Computed design notes: a 63-residue minibinder against a fungal UEV domain

The target is a UEV domain-containing protein from Hypocreomycetidae, a group of fungi. UEV domains resemble ubiquitin-conjugating enzymes but lack the catalytic cysteine.

Target sequence: MPVQQHVLNWLYSVLTSEYHDVNRTYNDVARVLNCYSTLTPRTDVHTFANGSSALLLHVSGTLPVVFRGSTYRFPLSIWVPHAYPKEPPLVYVTPTQSMVVRPGQHVDPQGQVYHPYLVRWHEFWDKSTLEDFLLVLTDVFAKEPPVLSRQALRPAQTTTRPEPTPPPLPPLPPEMAPTAAARPQSAPTDPV

Starting binder sequence: QSDEELVRQIVRYLQMEMDSDEAIERGLRLLQRLPGGSSRRYKRILKLALRQARYRQAEFAAQ

In silico complex, binder last:
């Protein structure tokens, strides 16, 4: 499904005032939007660790990943800095109310995504792209899902009374898998 | 802090997909609540966000 022209026109108009490399940033983001219909672009205010703020391109929604034979849509937020591609994207897992972050090797408890592709991005910025990183991330999440269902994390009382059966393995949150559910193409949750 | 949160809220209203005129009006009302001593940084962010919202509004009218 190709990205609509009015979205591409808007994207270009956003990039022309603050972004250092308009053409590279436009092409990289447009490829992602073409490949991932569950990601949508907006601009939003990003606050950096030093306290400064900027209006950045924010691509957010869900990343489709096959896990145990089913397609799951994991919540994802991608911030594109003004110095892209010399600076890497800032990538976060952004759980809805029904799920919590599953911290691991590549996702911290706050949801920020870490990977050697991002850590070494500044060394290889001329060859690093958003689309390539999302392919990498798809493989990462297929092995280690970045969220868990909140309901699966709250057994009634795990230690006060002997459990009648061994605890089941935590499932993926069911709301992130429903391609056959009532809302087959639900828009990504606004991170506000 | 409250100023930055208000600016973020204004930007989000300007980005809403519903009636663009209504979203811009709500964003402008929130802008009036921003203290007059706001930094030049916030004023630039708001000018860019408003320009982007008006561009989006023009694109919807052309469809």
């Amino acid at each position: 499904m190709p990205v609509q022209q009015h979205v591409l026109n808007w994207l270009y108009s956003v990039l022309t005032s603050e972004y250092h490399d308009v053409n590279r940033t436009y092409n990289d983001v447009a490829r992602v939007l073409n490949c991932y219909s569950t990601l949508t672009p907006r601009t939003d205010v990003h606050t950096f660790a030093n306290g400064s703020s900027a209006l950045l391109l924010h691509v957010s929604g869900t990343l489709p990943v096959v896990f145990r034979g089913s397609t799951y849509r994991f919540p994802l937020s991608i911030w594109v800095p003004h110095a892209y591609p010399k600076e890497p994207p800032l990538v976060y897992v952004t759980p809805t109310q029904s799920m919590v972050v599953r911290p691991g090797q590549h996702v911290d408890p706050q949801g920020q995504v870490y990977h050697p592709y991002l850590v070494r991005w500044h060394e290889f910025w001329d060859k690093s792209t958003l689309e390539d990183f999302l392919l990498v991330l798809t493989d990462v999440f297929a092995k280690e899902p970045p969220v868990l269902s909140r309901q699966a994390l709250r057994p009634a009382q795990t230690t006060t009374r002997p459990e009648p059966t061994p605890p089941p393995l935590p499932p993926l949150p069911p709301e992130m898998a429903p391609t056959a559910a009532a809302r087959p193409q639900s828009a990504p949750t606004d991170p506000v | 802090q409250s100023d930055e949160e208000l600016v973020r809220q204004i930007v989000r209203y300007l980005q809403m997909e519903m009636d663009s005129d209504e979203a811009i009006e709500r964003g402008l009302r929130l802008l009036q609540r921003l203290p007059g001593g706001s930094s030049r940084r916030y004023k630039r962010i708001l000018k860019l966000a408003l320009r982007q919202a008006r561009y989006r509004q023009a694109e919807f009218a052309a469809q």

Every call on binding below rests on a computed score for the interface, and the structures are models too; nothing here is measured.

The site on the target combines a helix (Asn9, Trp10, Ser13, Val14), the loop after it (Ser17, Glu18) and neighboring strands (Thr43 to Thr47, Ser53 to Leu55). The starting binder meets it with helices 1 and 3. From helix 1, Arg8 and Val11 lie against target Val45, and Arg12 forms a salt bridge with Asp44. From helix 3, Arg44 pairs with Glu18, Ile45 covers Ser53, Ala54 and Leu55, and Tyr55 rests on Asn9, Trp10 and Ser13. Each round mutates the parent, the best design so far.

Round 1. Here's my read on R8N/R56Y: probably a large loss in affinity. The parent stays. In the parent, Arg8 on helix 1 packs against target Val45, and its side chain hydrogen-bonds to that residue's backbone and to Thr47. Arg56, on helix 3, only grazes Trp10. The mutant has no reliable modelled placement, so its new contacts can't be read. Asparagine is shorter and uncharged, and may not replace what Arg8 does.

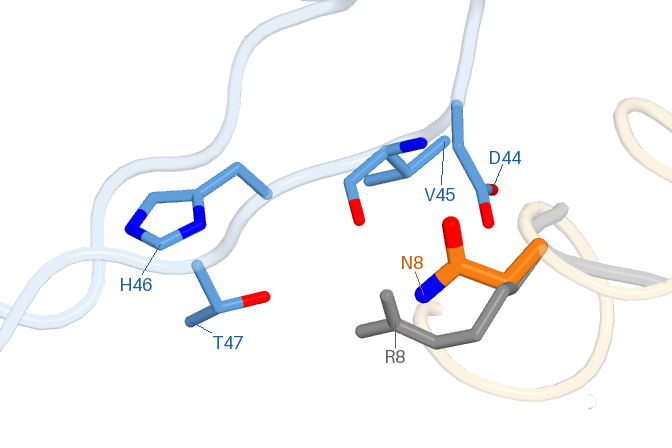
Close-up of R8N laid onto the earlier pose, near target Asp44, Val45, His46 and Thr47, with the old side chain gray, the new one orange and the target blue. Only one of the repeated predictions is pictured each time, with dashes for its possible hydrogen bonds; the discussion ignores those that don't recur across predictions.

Round 2. Probably, R41M/Q52S leaves the binder binding the target far less tightly. The parent is kept. Both residues are on helix 3. Arg41 makes only marginal contact with target Gly51, Ser52 and Ser53, while Gln52 packs on Val14 and hydrogen-bonds to Thr43. The model doesn't settle on a position for the mutant. Serine is smaller than glutamine, so it may leave Val14 less covered.

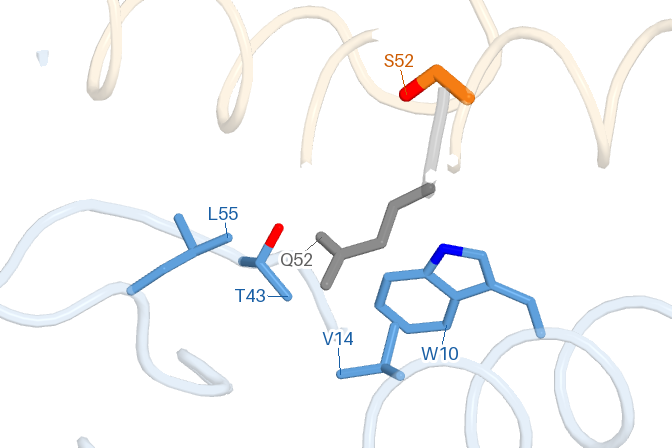
Close-up of Q52S laid onto the earlier pose, with target Trp10, Val14, Thr43 and Leu55.

Round 3. Bearing the E4D/R40A substitutions, the binder is predicted to bind the target much less strongly. The parent is unchanged. Glu4, on helix 1, hydrogen-bonds to target Thr47 and Ser53 and packs on Thr47; Arg40, at the start of helix 3, has no lasting contact. No trustworthy pose emerges for the pair. Aspartate keeps the charge but is shorter, so it may not reach both partners.

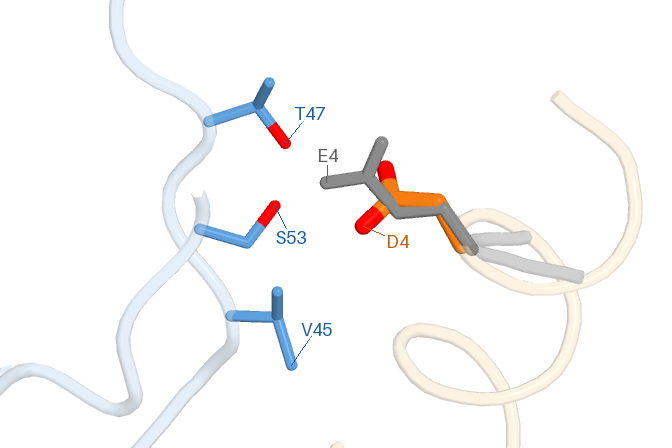
Close-up of E4D laid onto the earlier pose, with target Val45, Thr47 and Ser53.

Round 4. R12K/R56E was evaluated for its effect on binding to the target, and the predicted call is strongly unfavorable. The parent stands. Arg12 on helix 1 holds a salt bridge with target Asp44, and Arg56 on helix 3 lightly touches Trp10. The mutant's placement is too uncertain to interpret. Lysine keeps the positive charge at 12, while glutamate reverses it at 56; the contacts don't show which change matters.

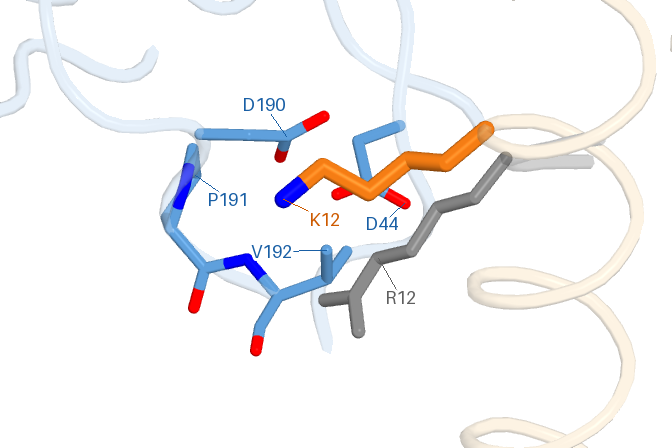
Close-up of R12K laid onto the earlier pose, with target Asp44, Asp190, Pro191 and Val192.

Round 5. Here's my read on E4Y/Q52H: probably a large loss in affinity. The parent remains. The mutations replace Glu4, with its hydrogen bonds to target Thr47 and Ser53, and Gln52, which packs on Val14 and hydrogen-bonds to Thr43. The modelled complex is again unresolved. Tyrosine is much bulkier than glutamate and may fit poorly beside Thr47, though the histidine could equally be at fault.

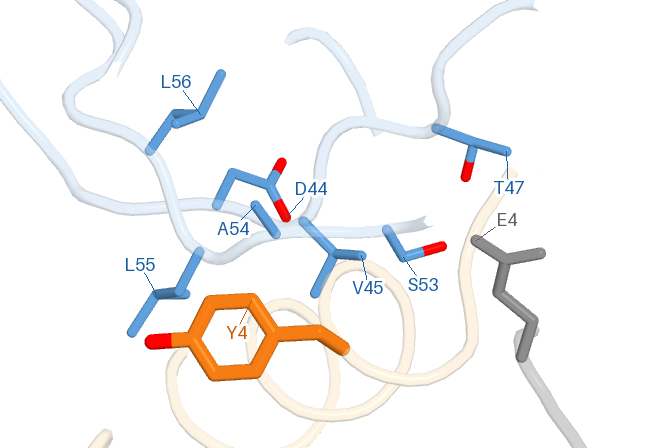
Close-up of E4Y laid onto the earlier pose, with target Asp44, Val45, Thr47, Ser53, Ala54, Leu55 and Leu56.

Round 6. Probably, F60W leaves the binder binding the target more tightly. This mutant becomes the parent. Phe60, near the end of helix 3, has no steady contact with the target. Trp60 packs on His6, Val7 and Trp10 of the target helix, and the whole pose shifts. Tryptophan's larger aromatic surface likely suits this patch, and as the only mutation it can take the credit.

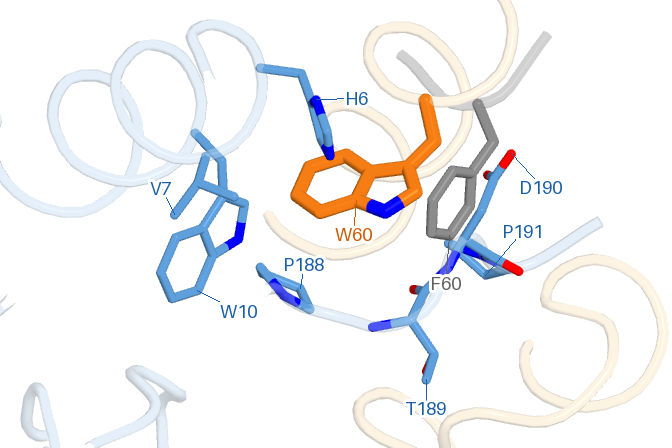
Close-up of F60W, with target His6, Val7, Trp10, Pro188, Thr189, Asp190 and Pro191.

Round 7. Bearing the Q15N/Q52D substitutions, the binder is predicted to bind the target with about the same strength. The parent is retained. On helix 1, Gln15 hydrogen-bonds to target Thr43; Asn15 instead bonds to that residue's backbone and packs on Arg42. On helix 3, Asp52 keeps Gln52's packing on Val14 and loses its bond to Thr43, while its own backbone bonds to Trp10. The pose shifts, and Glu4 loses its bond to Thr47. Gains and losses seem to offset.

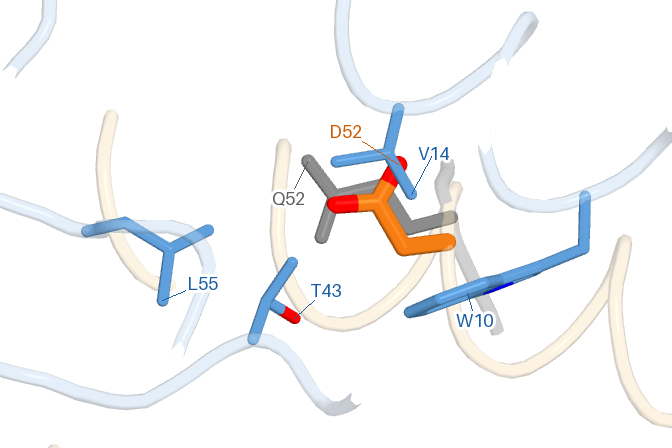
Close-up of Q52D, with target Trp10, Val14, Thr43 and Leu55.

Round 8. Q52D/E59L was evaluated for its effect on binding to the target, and the predicted call is favorable. The pair is carried forward as the parent. Asp52 still packs on target Val14 but gives up Gln52's hydrogen bond to Thr43. Glu59, farther along helix 3, bonds to and packs on Asn9; Leu59 drops the bond and packs on both Asn9 and Trp10. Nonpolar leucine probably suits Trp10 better, but the gain belongs to the pair.

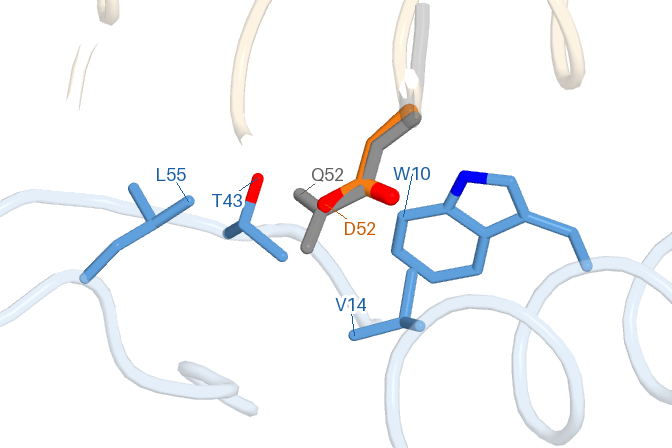
Close-up of Q52D as modelled alongside E59L, with target Trp10, Val14, Thr43 and Leu55.

Round 9. Here's my read on R51K/W60N: probably a large loss in affinity. The parent holds. Arg51 on helix 3 hydrogen-bonds to target Ser17, and Trp60 covers His6, Val7 and Trp10. The mutant can't be placed with confidence. Asparagine is small and polar, so it likely can't cover that patch, though the lysine may contribute too.

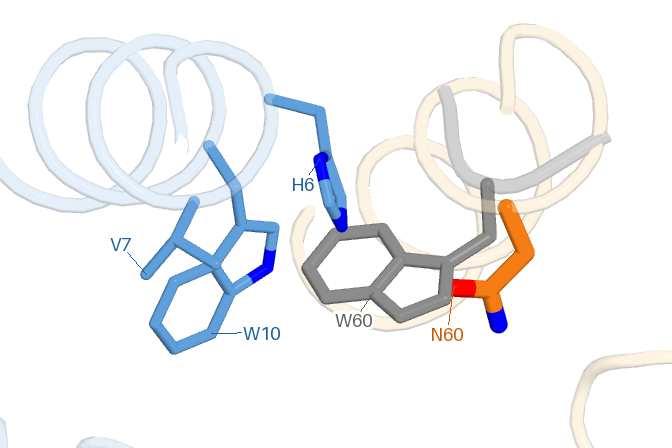
Close-up of W60N laid onto the earlier pose, with target His6, Val7 and Trp10.

Round 10. Probably, V11I/L31V leaves the binder binding the target far less tightly. The parent doesn't change. Val11, on helix 1, packs on target Asp44 and Val45; Leu31, on helix 2, has no steady contact with the target. The mutant yields no dependable pose. Both changes are small and stay nonpolar, and the contacts don't explain so large a drop.

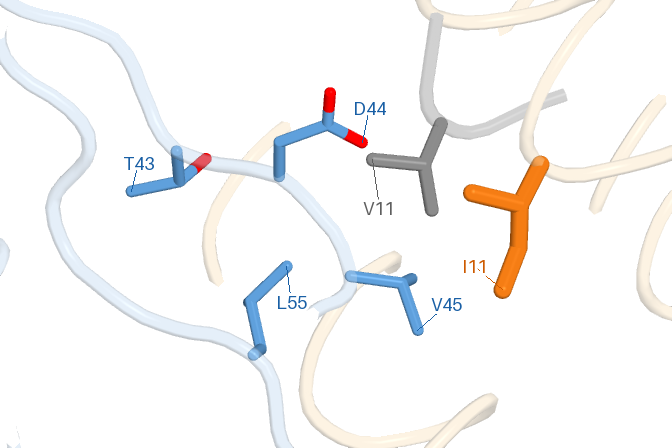
Close-up of V11I laid onto the earlier pose, with target Thr43, Asp44, Val45 and Leu55.

Round 11. Bearing the E4I/R41K substitutions, the binder is predicted to bind the target with essentially unchanged strength. The parent stays in place. By now Glu4 only skims target Thr47 and Ser53; Ile4 packs on Val45. Arg41 packs on Ser52, a contact Lys41 lacks. Elsewhere Val11 trades Asp44 for Leu55, and Tyr42 no longer packs on Ser53. The new nonpolar contact is probably balanced by what is lost.

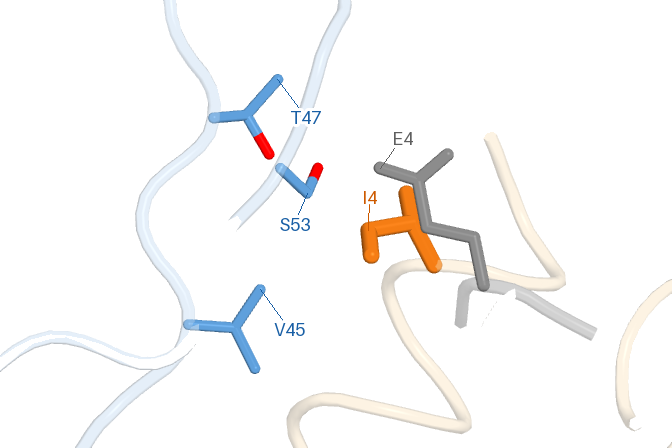
Close-up of E4I, with target Val45, Thr47 and Ser53.

Round 12. E4Q/Y42F was evaluated for its effect on binding to the target, and the predicted call is strongly unfavorable. The parent persists. Tyr42, on helix 3, packs on and hydrogen-bonds to target Ser53, whereas Glu4 has only slight contact there and with Thr47. The mutant's pose is unreliable. Phenylalanine lacks the hydroxyl and adds no surface in return, which may matter, but glutamine's part isn't separated.

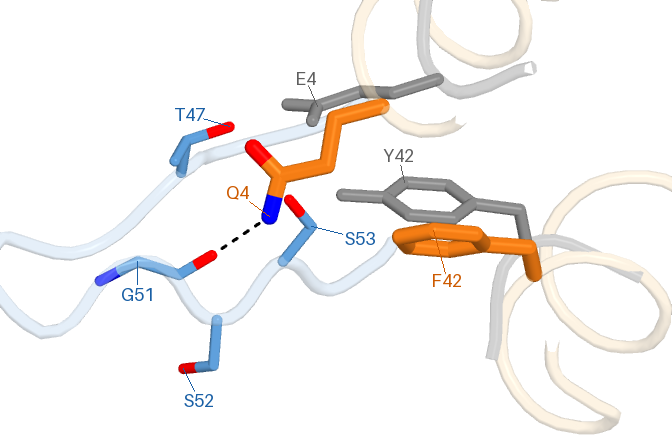
Close-up of E4Q and Y42F, with target Thr47, Gly51, Ser52 and Ser53.

Round 13. Here's my read on Q15Y/L48Y: probably a large loss in affinity. The parent is still the one to beat. Gln15 packs on target Arg42 and hydrogen-bonds to the backbone of Thr43, while Leu48 on helix 3 packs on Glu18. With two tyrosines, the model finds no convincing arrangement. The added bulk may not fit at one or both positions.

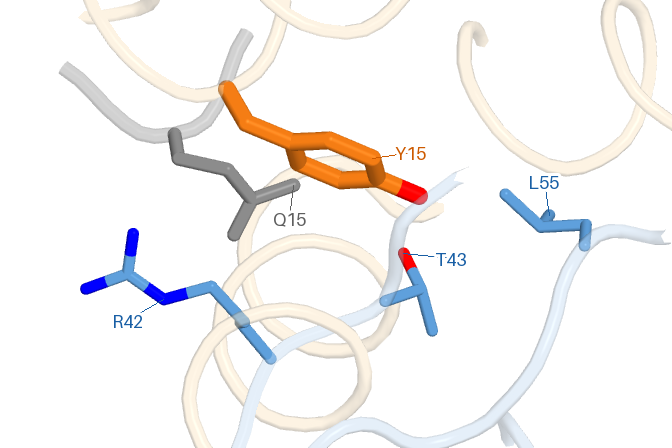
Close-up of Q15Y laid onto the earlier pose, with target Arg42, Thr43 and Leu55.

Round 14. Probably, Y42W/R56K leaves the binder binding the target more tightly. This pair becomes the parent. Tyr42's hydrogen bond to target Ser53 goes, but Trp42 packs on Val45 as well as Ser53. Lys56 keeps Arg56's packing on Trp10. The pose shifts, and Arg51 gains a bond to the backbone of Ser13. Tryptophan's broader surface plausibly repays the lost bond, though the two mutations aren't tested apart.

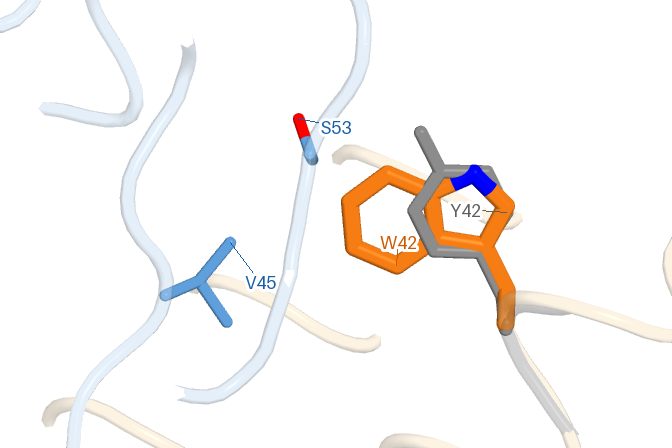
Close-up of Y42W with the old binder laid onto the new pose, near target Val45 and Ser53.

Round 15. Bearing the R51Q/W60N substitutions, the binder is predicted to bind the target much less strongly. The parent survives. Arg51 hydrogen-bonds to the backbone of target Ser13, and Trp60 packs on His6, Val7 and Trp10. No confident placement remains to show what replaces them. Glutamine loses arginine's charge and asparagine loses the aromatic surface; either could be costly.

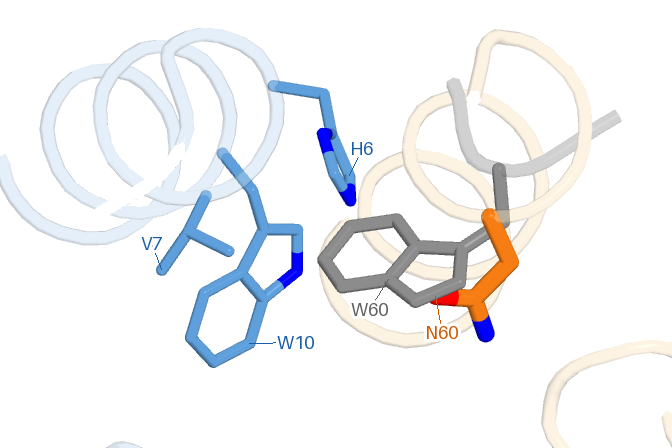
Close-up of W60N laid onto the earlier pose, here tested with R51Q, with target His6, Val7 and Trp10.

Round 16. R51E/L59P was evaluated for its effect on binding to the target, and the predicted call is strongly unfavorable. The parent is left as it was. Arg51 bonds to the backbone of target Ser13, and Leu59 packs on Asn9 and Trp10. The mutant's position is undetermined. Glutamate reverses the charge near target Glu18, and proline tends to break helices; the pair doesn't show which hurts more.

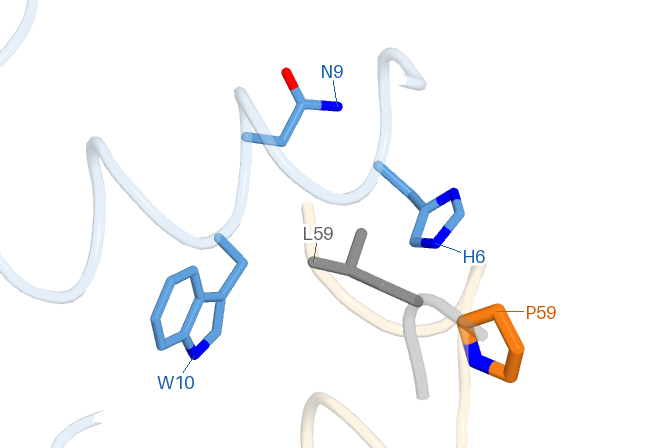
Close-up of L59P, with target His6, Asn9 and Trp10.

Round 17. Here's my read on Q15N/R40A: probably a gain in affinity. The pair is adopted as the parent. Gln15 packs on target Arg42 and Asp44 and hydrogen-bonds to Asp44; the shorter Asn15 packs on Arg42 and bonds to the backbone of Thr43. Position 40 has no steady contact before or after. The pose shifts, and Ile45 regains its packing on Ser53. The contacts don't clearly account for the gain, which stays with the pair.

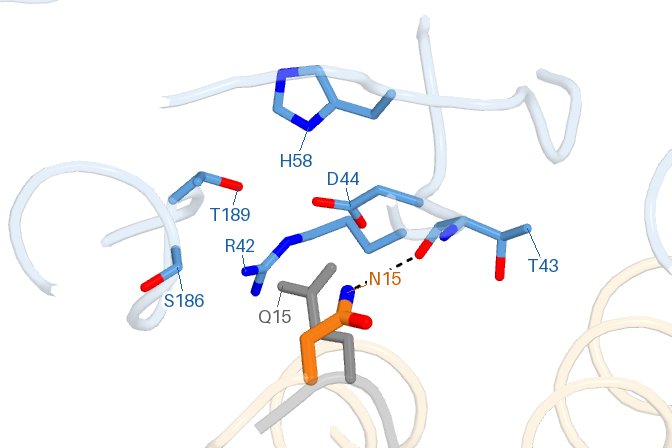
Close-up of Q15N, with target Arg42, Thr43, Asp44, His58, Ser186 and Thr189.

The best design overall is this last parent, carrying Q15N/R40A/Y42W/Q52D/R56K/E59L/F60W, and it is predicted to bind far more strongly than the starting binder.

Final binder sequence: QSDEELVRQIVRYLNMEMDSDEAIERGLRLLQRLPGGSSARWKRILKLALRDARYKQALWAAQ

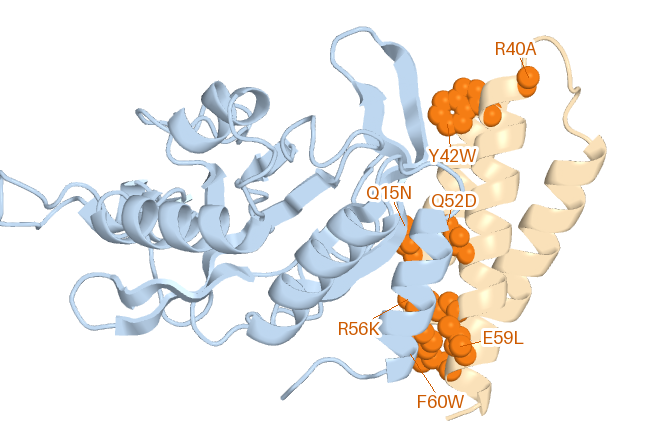
The whole final complex, with the target pale blue, the binder pale orange and the side chains that differ from the start shown as orange spheres.

What this target wants from a binder, as far as the predictions go, is a third helix with broad nonpolar cover. Trp60 on His6, Val7 and Trp10 is the clearest case: it helps on its own, and both rounds that replace it with asparagine fare far worse, though each carries a second mutation. Leu59 and Tyr55 extend the cover around Trp10, and a long, positively charged residue is favored at 56. Trp42 and Ile45 cover the strands around Val45, Ser53 and Leu55.

Polar and charged groups serve the edges. Arg44 pairs with target Glu18, and Arg51 bonds to Ser17; lysine, glutamine and glutamate at 51 all accompany large predicted losses, always with a partner mutation. Asp52 is favored over serine or histidine. On helix 1, Arg8 and Val11 are best left alone, and position 15 accepts a compact amide but not, it seems, tyrosine. Position 4 gives no clear rule: isoleucine is tolerated, while aspartate, tyrosine and glutamine appear only in failing pairs. The predictions advise against proline in helix 3, small polar residues facing Trp10, and extra bulk on helix 1.